Shaping an antibody against a toxin-activating lysine-acyltransferase

An arginine sits at the end of a short helix in this target, a toxin-activating lysine-acyltransferase from Chitinibacteraceae. Its side chain offers a long stalk to pack against and a charged tip. Nearby lie a glutamate, two helix leucines and strands bearing tyrosine and methionine. No experimental measurements entered this work; the structures and binding effects are all computational predictions.

Target sequence: MLQIKFEPDSFEEGISRQVGFAAKIMSENKKYMQFQFAAIPQWIRMPVLHEQCKFFFDGGGDPVGFVTWAMVSEKTLATILRDKDYILHASEWNDGEIIWIMDLCVNRNHFKPVFQYLKTFDFGGRDIYSAKRKIDGSFIRMKKWR

Starting antibody Fv: VH: EVKLEESGGGLVQPGGSMKLSCAASGFGIKGLSIDWVRQSPEKGLEWVAEIQSKSENYAIHYAESVKGRFTVSRDDSKSSVYLQMNSLRAEDTGIYYCSGLLLGYWGQGTLVTVSA VL: QVVLTQSPGIMSASPGEKVTITCSASSSVKEVYWFQQKPGTSPKLWIYSTSKLVSGVPARFRGSGSGTSYSLTISRMEAEDAATYYCQQDTSTSKTFGGGTKLEIK

A model of the two together, with the target as the first chain:
Amino acid sequence: MLQIKFEPDSFEEGISRQVGFAAKIMSENKKYMQFQFAAIPQWIRMPVLHEQCKFFFDGGGDPVGFVTWAMVSEKTLATILRDKDYILHASEWNDGEIIWIMDLCVNRNHFKPVFQYLKTFDFGGRDIYSAKRKIDGSFIRMKKWR
Amino acid sequence: EVKLEESGGGLVQPGGSMKLSCAASGFGIKGLSIDWVRQSPEKGLEWVAEIQSKSENYAIHYAESVKGRFTVSRDDSKSSVYLQMNSLRAEDTGIYYCSGLLLGYWGQGTLVTVSA
Amino acid sequence: QVVLTQSPGIMSASPGEKVTITCSASSSVKEVYWFQQKPGTSPKLWIYSTSKLVSGVPARFRGSGSGTSYSLTISRMEAEDAATYYCQQDTSTSKTFGGGTKLEIK
């Protein structure tokens, strides 16, 4: 059975569909399902608008994972490192060339294939970092991917 | 692990020259500003020089006490920064750190002694 | 060039005592940064933008000030707080550190 749409896709409908995929994946993850709804406009919609995201699907077409990143300046990176609770301003999601992995949320049985894909993904020769965090979410250190 | 490591320090006579190196591992310096800071018992911490990233057009700034004598440079492909020190004076003696001051990363320091 | 003068140069405090370290600028500055350094180690950024604590810095630390007068305060001294503290300011083309304050535990 094919999906039924109300009308042809628009740019805004494409954005909303991607946000919907992220929300579904987050709702199936024990850590992410506890996030406040405000996380959607702050952490998901922004990278989706900038096309700084990837979505992963299983063979049946179901969304099973996503990754989002910011493209930050040194000043923005310094703020992230100094303040573990910092929320990026809209203008800071793409104010530089340093890749900061924001979220990687994957269903339990798909993590290995998603991570293998990401190890080979070309970010245009940019430096790629993420936070190394404790189980309680507290920041330990910056981690370089490659 | 993110690390900065200085090298090239040692003993040098007044008027001599020396080149310090700073190597970054666990991260690239391409998007970062790197500073040289020295420390002595008499003066404590003293900023020496800064070299900014490519996005800032590699802008370079020096403390007045070293301007004209020291030259900072960088090689992003080797994740390294260098400090060429000429016409050295006794007051240049100290431990030299390279630092990402904005990010808060410091090396362990390399000792430079300028003595007859 | 802005000169930063820290006071006192050396001080001691007993556990639980309130500690205040001052940093005076020769001309008005936008903000100061504070670094903590323990013997045999490199300095660590401790307080940025005058009053903001780096994540992981104990809440007993406080930074305050404006213009030419800045301070670092510890509400209740702990033995682990014994260190040398440096204030720092920057402009677009230069940076200056204070002379440091060595804080000892009694």
């Amino acid at each position: 059975m094919l999906q039924i749409k109300f009308e042809p896709d628009s740019f805004e409908e494409g954005i909303s569909r991607q946000v919907g995929f992220a929300a579904k994946i987050m709702s199936e993850n024990k850590k992410y399902m506890q996030f406040q709804f405000a996380a959607i406009p702050q952490w998901i919609r922004m990278p989706v608008l900038h096309e700084q995201c990837k979505f992963f699907f299983d063979g049946g077409g179901d969304p099973v994972g996503f990754v989002t990143w910011a493209m930050v300046s040194e000043k923005t990176l310094a703020t992230i490192l100094r303040d573990k609770d910092y929320i990026l301003h809209a203008s800071e999601w793409n104010d530089g060339e340093i890749i900061w992995i924001m979220d990687l949320c994957v269903n339990r049985n798909h993590f290995k294939p998603v991570f293998q894909y990401l190890k080979t993904f070309d970010f245009g020769g940019r430096d790629i970092y993420s936070a190394k965090r404790k189980i309680d979410g507290s920041f330990i250190r910056m981690k370089k991917w490659r | 692990e993110v690390k900065l490591e200085e090298s090239g320090g040692g003993l040098v006579q007044p008027g001599g020259s020396m080149k310090l190196s700073c190597a970054a591992s666990g991260f690239g310096i391409k998007g970062l500003s790197i500073d040289w800071v020295r420390q002595s018992p008499e003066k404590g911490l003293e900023w020496v020089a800064e070299i900014q990233s490519k996005s800032e057009n590699y802008a370079i700034h020096y403390a007045e006490s070293v301007k004209g004598r020291f030259t900072v440079s960088r090689d992003d492909s080797k994740s390294s920064v260098y400090l060429q020190m000429n016409s050295l004076r006794a007051e240049d003696t100290g431990i030299y750190y390279c630092s990402g001051l904005l990010l808060g990363y410091w090396g362990q320091g390399t000792l430079v002694t300028v003595s007859a | 060039q802005v000169v930063l003068t820290q006071s006192p140069g050396i001080m001691s405090a007993s556990p639980g005592e309130k500690v205040t370290i001052t940093c005076s600028a020769s001309s008005s500055v936008k903000e100061v940064y504070w670094f903590q350094q323990k013997p045999g180690t490199s300095p660590k950024l401790w307080i940025y933008s005058t009053s903001k604590l780096v994540s992981g810095v104990p809440a007993r630390f406080r930074g305050s000030g404006s213009g030419t007068s800045y301070s670092l305060t510890i509400s209740r001294m702990e033995a682990e707080d014994a260190a040398t503290y440096y204030c720092q300011q920057d402009t677009s083309t230069s940076k200056t550190f204070g002379g440091g304050t060595k804080l000892e535990i009694k």

HC and LC denote the antibody's heavy and light chains, each numbered sequentially. At the start, HC CDR-H1 touched target E74 and Y129, CDR-H3 lay along the helix, and LC gathered around target R82.

Step 1. HC G31M, in CDR-H1, gave a poorer predicted binder than the starting design. The glycine had only grazed target E74 and I98, and the methionine variant could not be placed with confidence. A long side chain may have been too much for this spot.

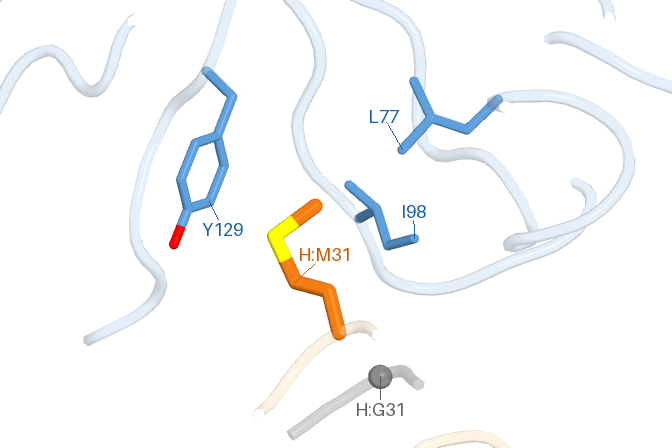
HC G31M near target L77, I98 and Y129, with the old side chain in gray, the new one in orange and target residues in blue. Each close-up shows one of several predicted models, with close polar atoms joined by dashes; only those that persist from model to model count as bonds in the text.

Step 2. With HC Y105A, in CDR-H3, the antibody was a far poorer predicted binder. The tyrosine had rested against target M142, while the alanine variant had no reliable pose. Methionine pairs well with aromatic rings, and a methyl group probably could not replace that surface.

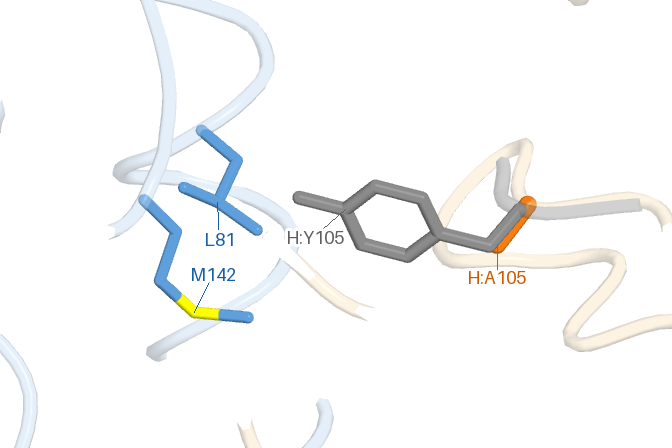
HC Y105A laid onto the earlier design's pose, with target L81 and M142.

Step 3. HC F27I made a better predicted binder and became the running best. Phenylalanine at this CDR-H1 position had packed against target Y129. Isoleucine kept that contact and added target M142, suggesting that a branched hydrophobic side chain fitted these strand residues better than a flat ring.

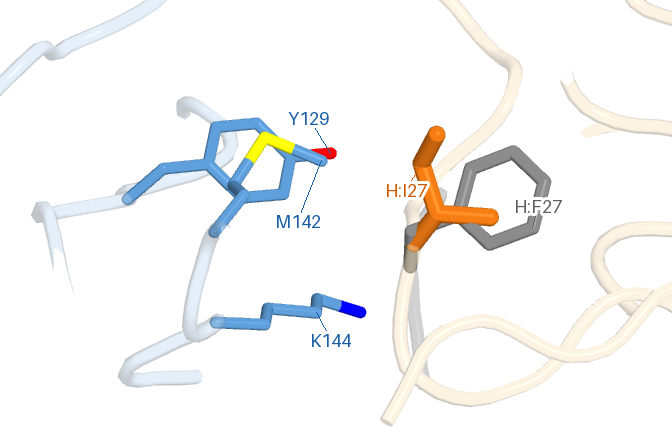
HC F27I with target Y129, M142 and K144.

Step 4. LC S92K was about as good a predicted binder as the running best, and was not kept. Neither residue at this CDR-L3 position made steady contact with the target, so the new charge had no evident partner. HC L103 lost its contact with target L81, apparently at little cost.

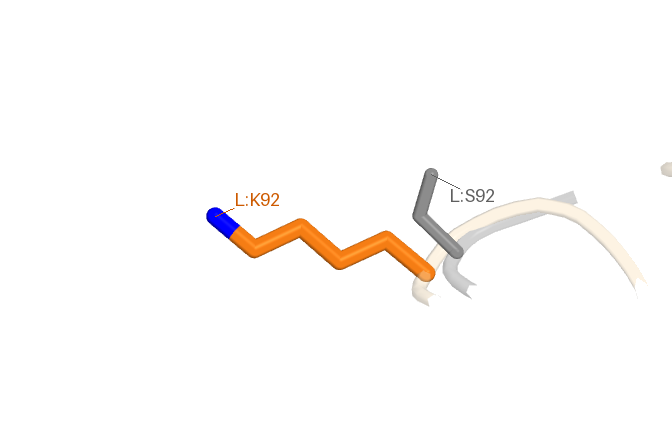
LC S92K, with no target residue close enough to be drawn.

Step 5. A far poorer predicted binder came from LC S55Y, in CDR-L2. Serine had hydrogen-bonded to the backbone of target R82 and K84, and its own backbone had bonded to that of R82. Tyrosine packed against target K84 and F139 but made none of those bonds, and LC L45 lost target R82. The ring was probably too bulky to preserve the close polar fit.

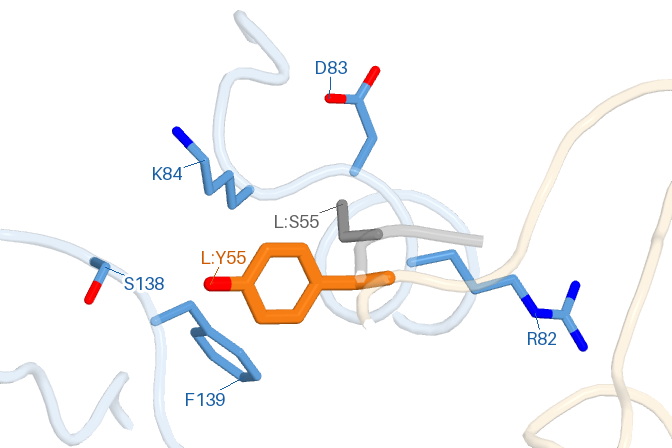
LC S55Y with target R82, D83, K84, S138 and F139.

Step 6. HC Y105S likewise produced a far poorer predicted binder. In the running best, the tyrosine lay against both target L81 and M142; with serine, no dependable pose emerged. Alanine and serine having fared alike, the large ring seemed to be what mattered.

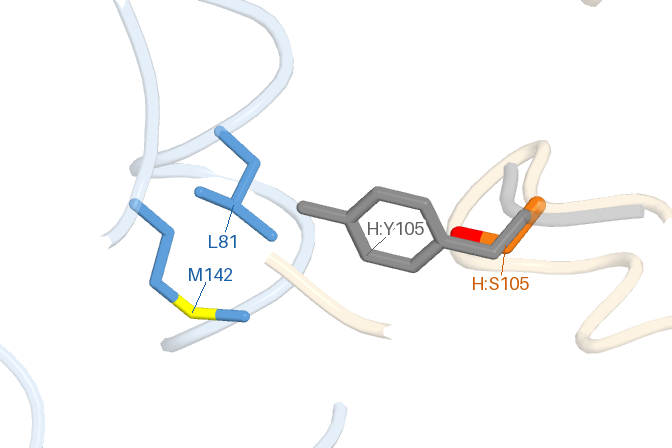
HC Y105S laid onto the earlier design's pose, with target L81 and M142.

Step 7. The HC G26S variant was a poorer predicted binder. This CDR-H1 glycine had brushed target Y129 and K144, whereas serine brushed only K144. Farther away, LC S55 stopped packing against target K84. These small changes explained little, though the loop may have needed glycine's flexibility.

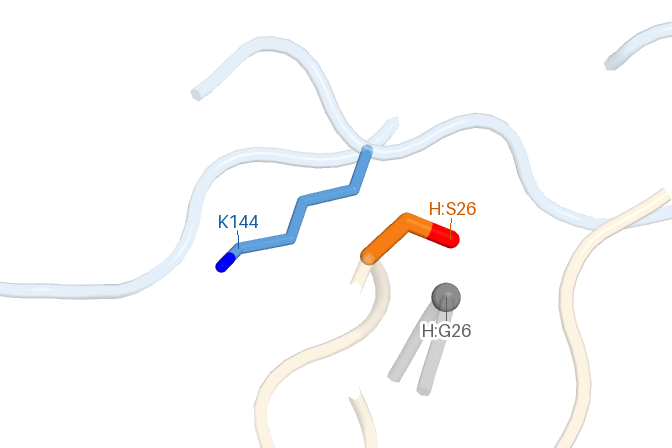
HC G26S with target K144.

Step 8. HC I29L, also in CDR-H1, yielded a poorer predicted binder. Isoleucine had lightly touched target D127, and leucine made no steady contact. LC S55 also lost hydrogen bonds to the backbone of target R82 and K84, so the change in branching may have altered how the whole antibody sat.

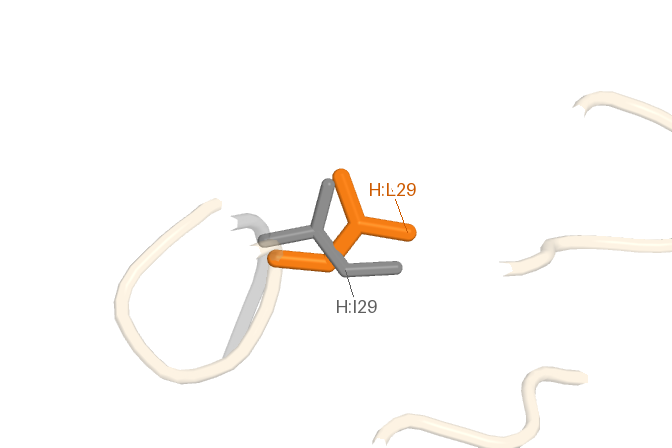
HC I29L, with no target residue close enough to be drawn.

Step 9. The framework substitution LC Y48S left a poorer predicted binder. Tyrosine had packed against target R82, which serine scarcely reached. LC L45 lost that arginine too, and LC S55 lost its backbone-to-backbone bond with it. New hydrogen bonds, from HC L103 to target R82 and from LC S55 to target F139, apparently did not compensate. Aromatic rings suit arginine's flat, charged tip, which may explain the tyrosine's value.

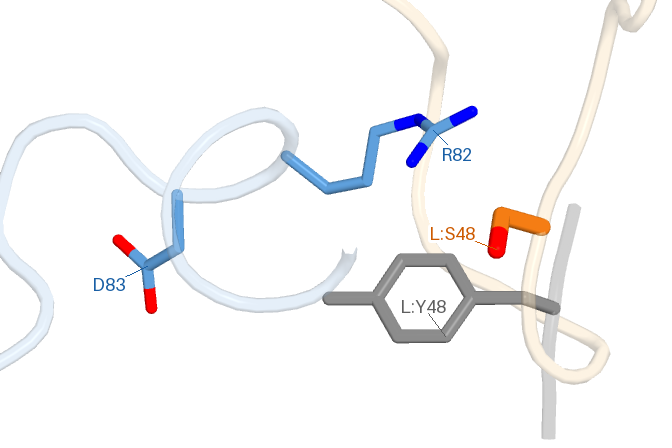
LC Y48S with target R82 and D83.

Step 10. HC G31S was a better predicted binder and joined HC F27I in the running best. Where glycine had only skimmed target I98, serine packed against it. Given the methionine result, this position seemed to have room for a small side chain but not a long one.

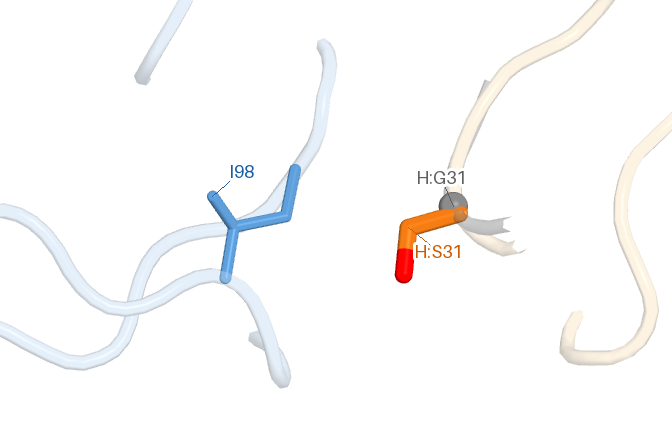
HC G31S with target I98.

Step 11. In CDR-L2, LC V54I resulted in a poorer predicted binder. Isoleucine packed against target R82, which valine had barely reached, but HC E1, L103 and Y105 lost their respective contacts with target R141, L81 and M142. The extra bulk may have nudged HC away.

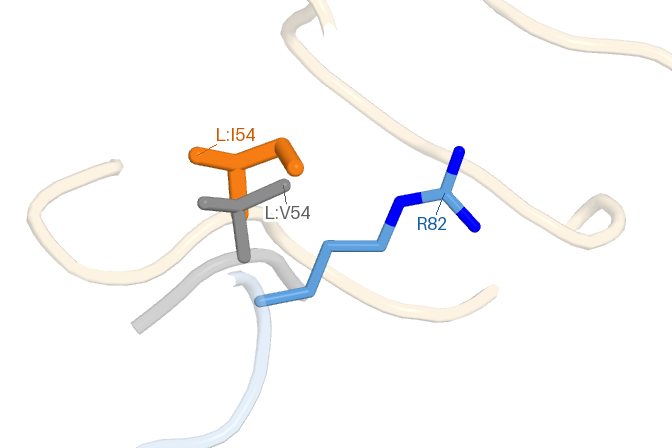
LC V54I with target R82.

Step 12. HC G104F gave a better predicted binder and was carried forward. The CDR-H3 glycine had made no steady contact, whereas phenylalanine packed against target L81 and R82. The loop's other contacts were redistributed: HC L101 gained target L77, A78 and L81, while HC L103 gave up target E74, L77 and A78. Both the ring and this rearrangement may have helped cover the helix's hydrophobic face.

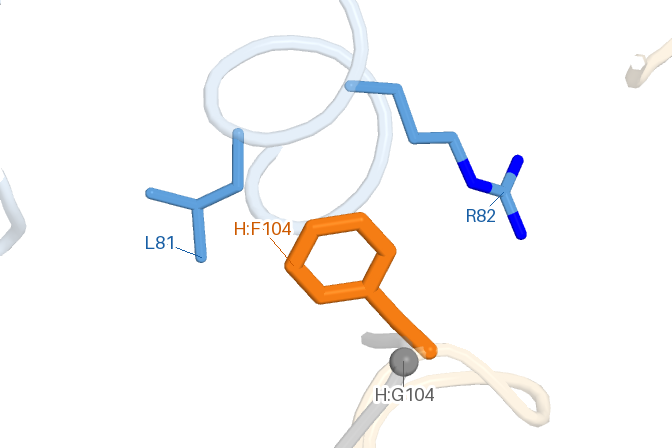
HC G104F with target L81 and R82.

Step 13. HC L32P turned the running best into a poorer predicted binder. Leucine had packed against target E74, but proline hardly met it, and the pose shifted. HC I27 lost target Y129 and M142, and HC K30 lost its hydrogen bond to the backbone of target G125, although new contacts formed with target I98 and F139. Proline's rigid backbone probably reshaped CDR-H1.

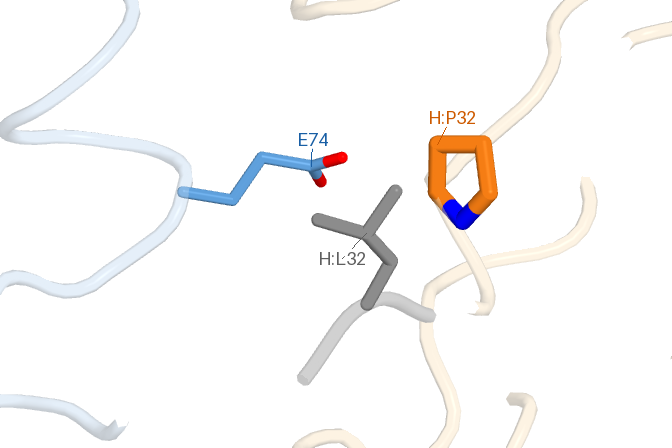
HC L32P with target E74.

Step 14. With LC V54W, the antibody became a far poorer predicted binder. Tryptophan pressed against target R82 where valine had only grazed it. Meanwhile HC L101 lost target L81, and HC L102 lost target A78 and its backbone hydrogen bond to R82. As with isoleucine, added bulk here seemed to cost HC its contacts.

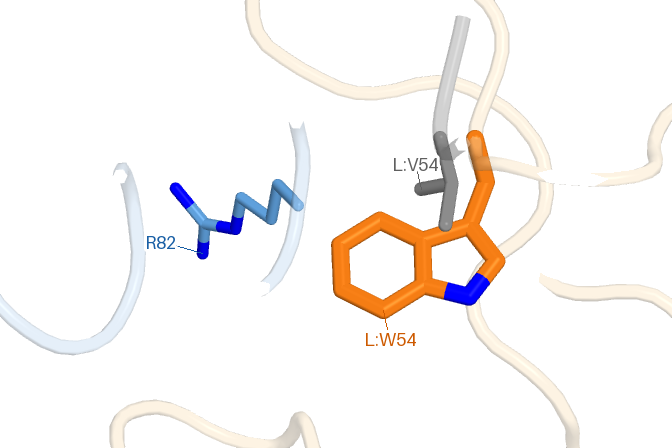
LC V54W with target R82.

The best design overall carried HC F27I/G31S/G104F. It was a far better predicted binder than the start, with a confidently modelled interface.

Final sequence: VH: EVKLEESGGGLVQPGGSMKLSCAASGIGIKSLSIDWVRQSPEKGLEWVAEIQSKSENYAIHYAESVKGRFTVSRDDSKSSVYLQMNSLRAEDTGIYYCSGLLLFYWGQGTLVTVSA VL: QVVLTQSPGIMSASPGEKVTITCSASSSVKEVYWFQQKPGTSPKLWIYSTSKLVSGVPARFRGSGSGTSYSLTISRMEAEDAATYYCQQDTSTSKTFGGGTKLEIK

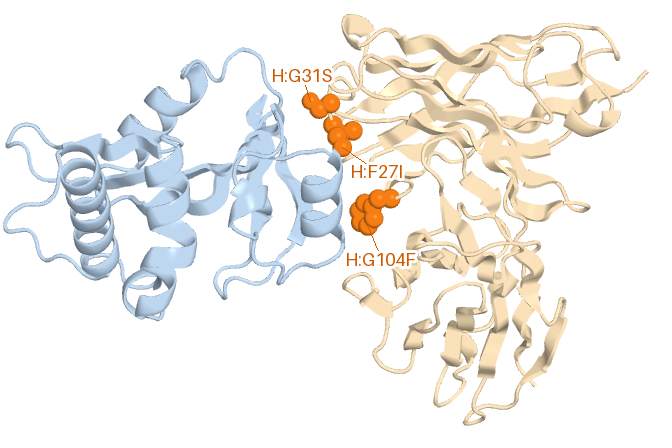
The whole final complex, with the target in pale blue, the antibody in pale orange and side chains that differ from the start as orange spheres.

The predictions favor a binder that covers the target's helix with hydrophobic side chains and surrounds R82. HC L101 and L102 lay along the helix, with aromatic rings at HC 104 and 105 against target L81. LC L45 and Y48 packed against target R82, while a small serine at LC 55 hydrogen-bonded to the target backbone.

In CDR-H1, they favor isoleucine at HC 27 for target Y129 and M142, serine at HC 31 for target I98, and leucine at HC 32 for target E74, which HC S33 hydrogen-bonded. HC G26 and I29 were best left alone. The predictions argue against bulk at LC 54, LC 55 or HC 31, proline at HC 32, and stripping the ring from HC Y105 or LC Y48.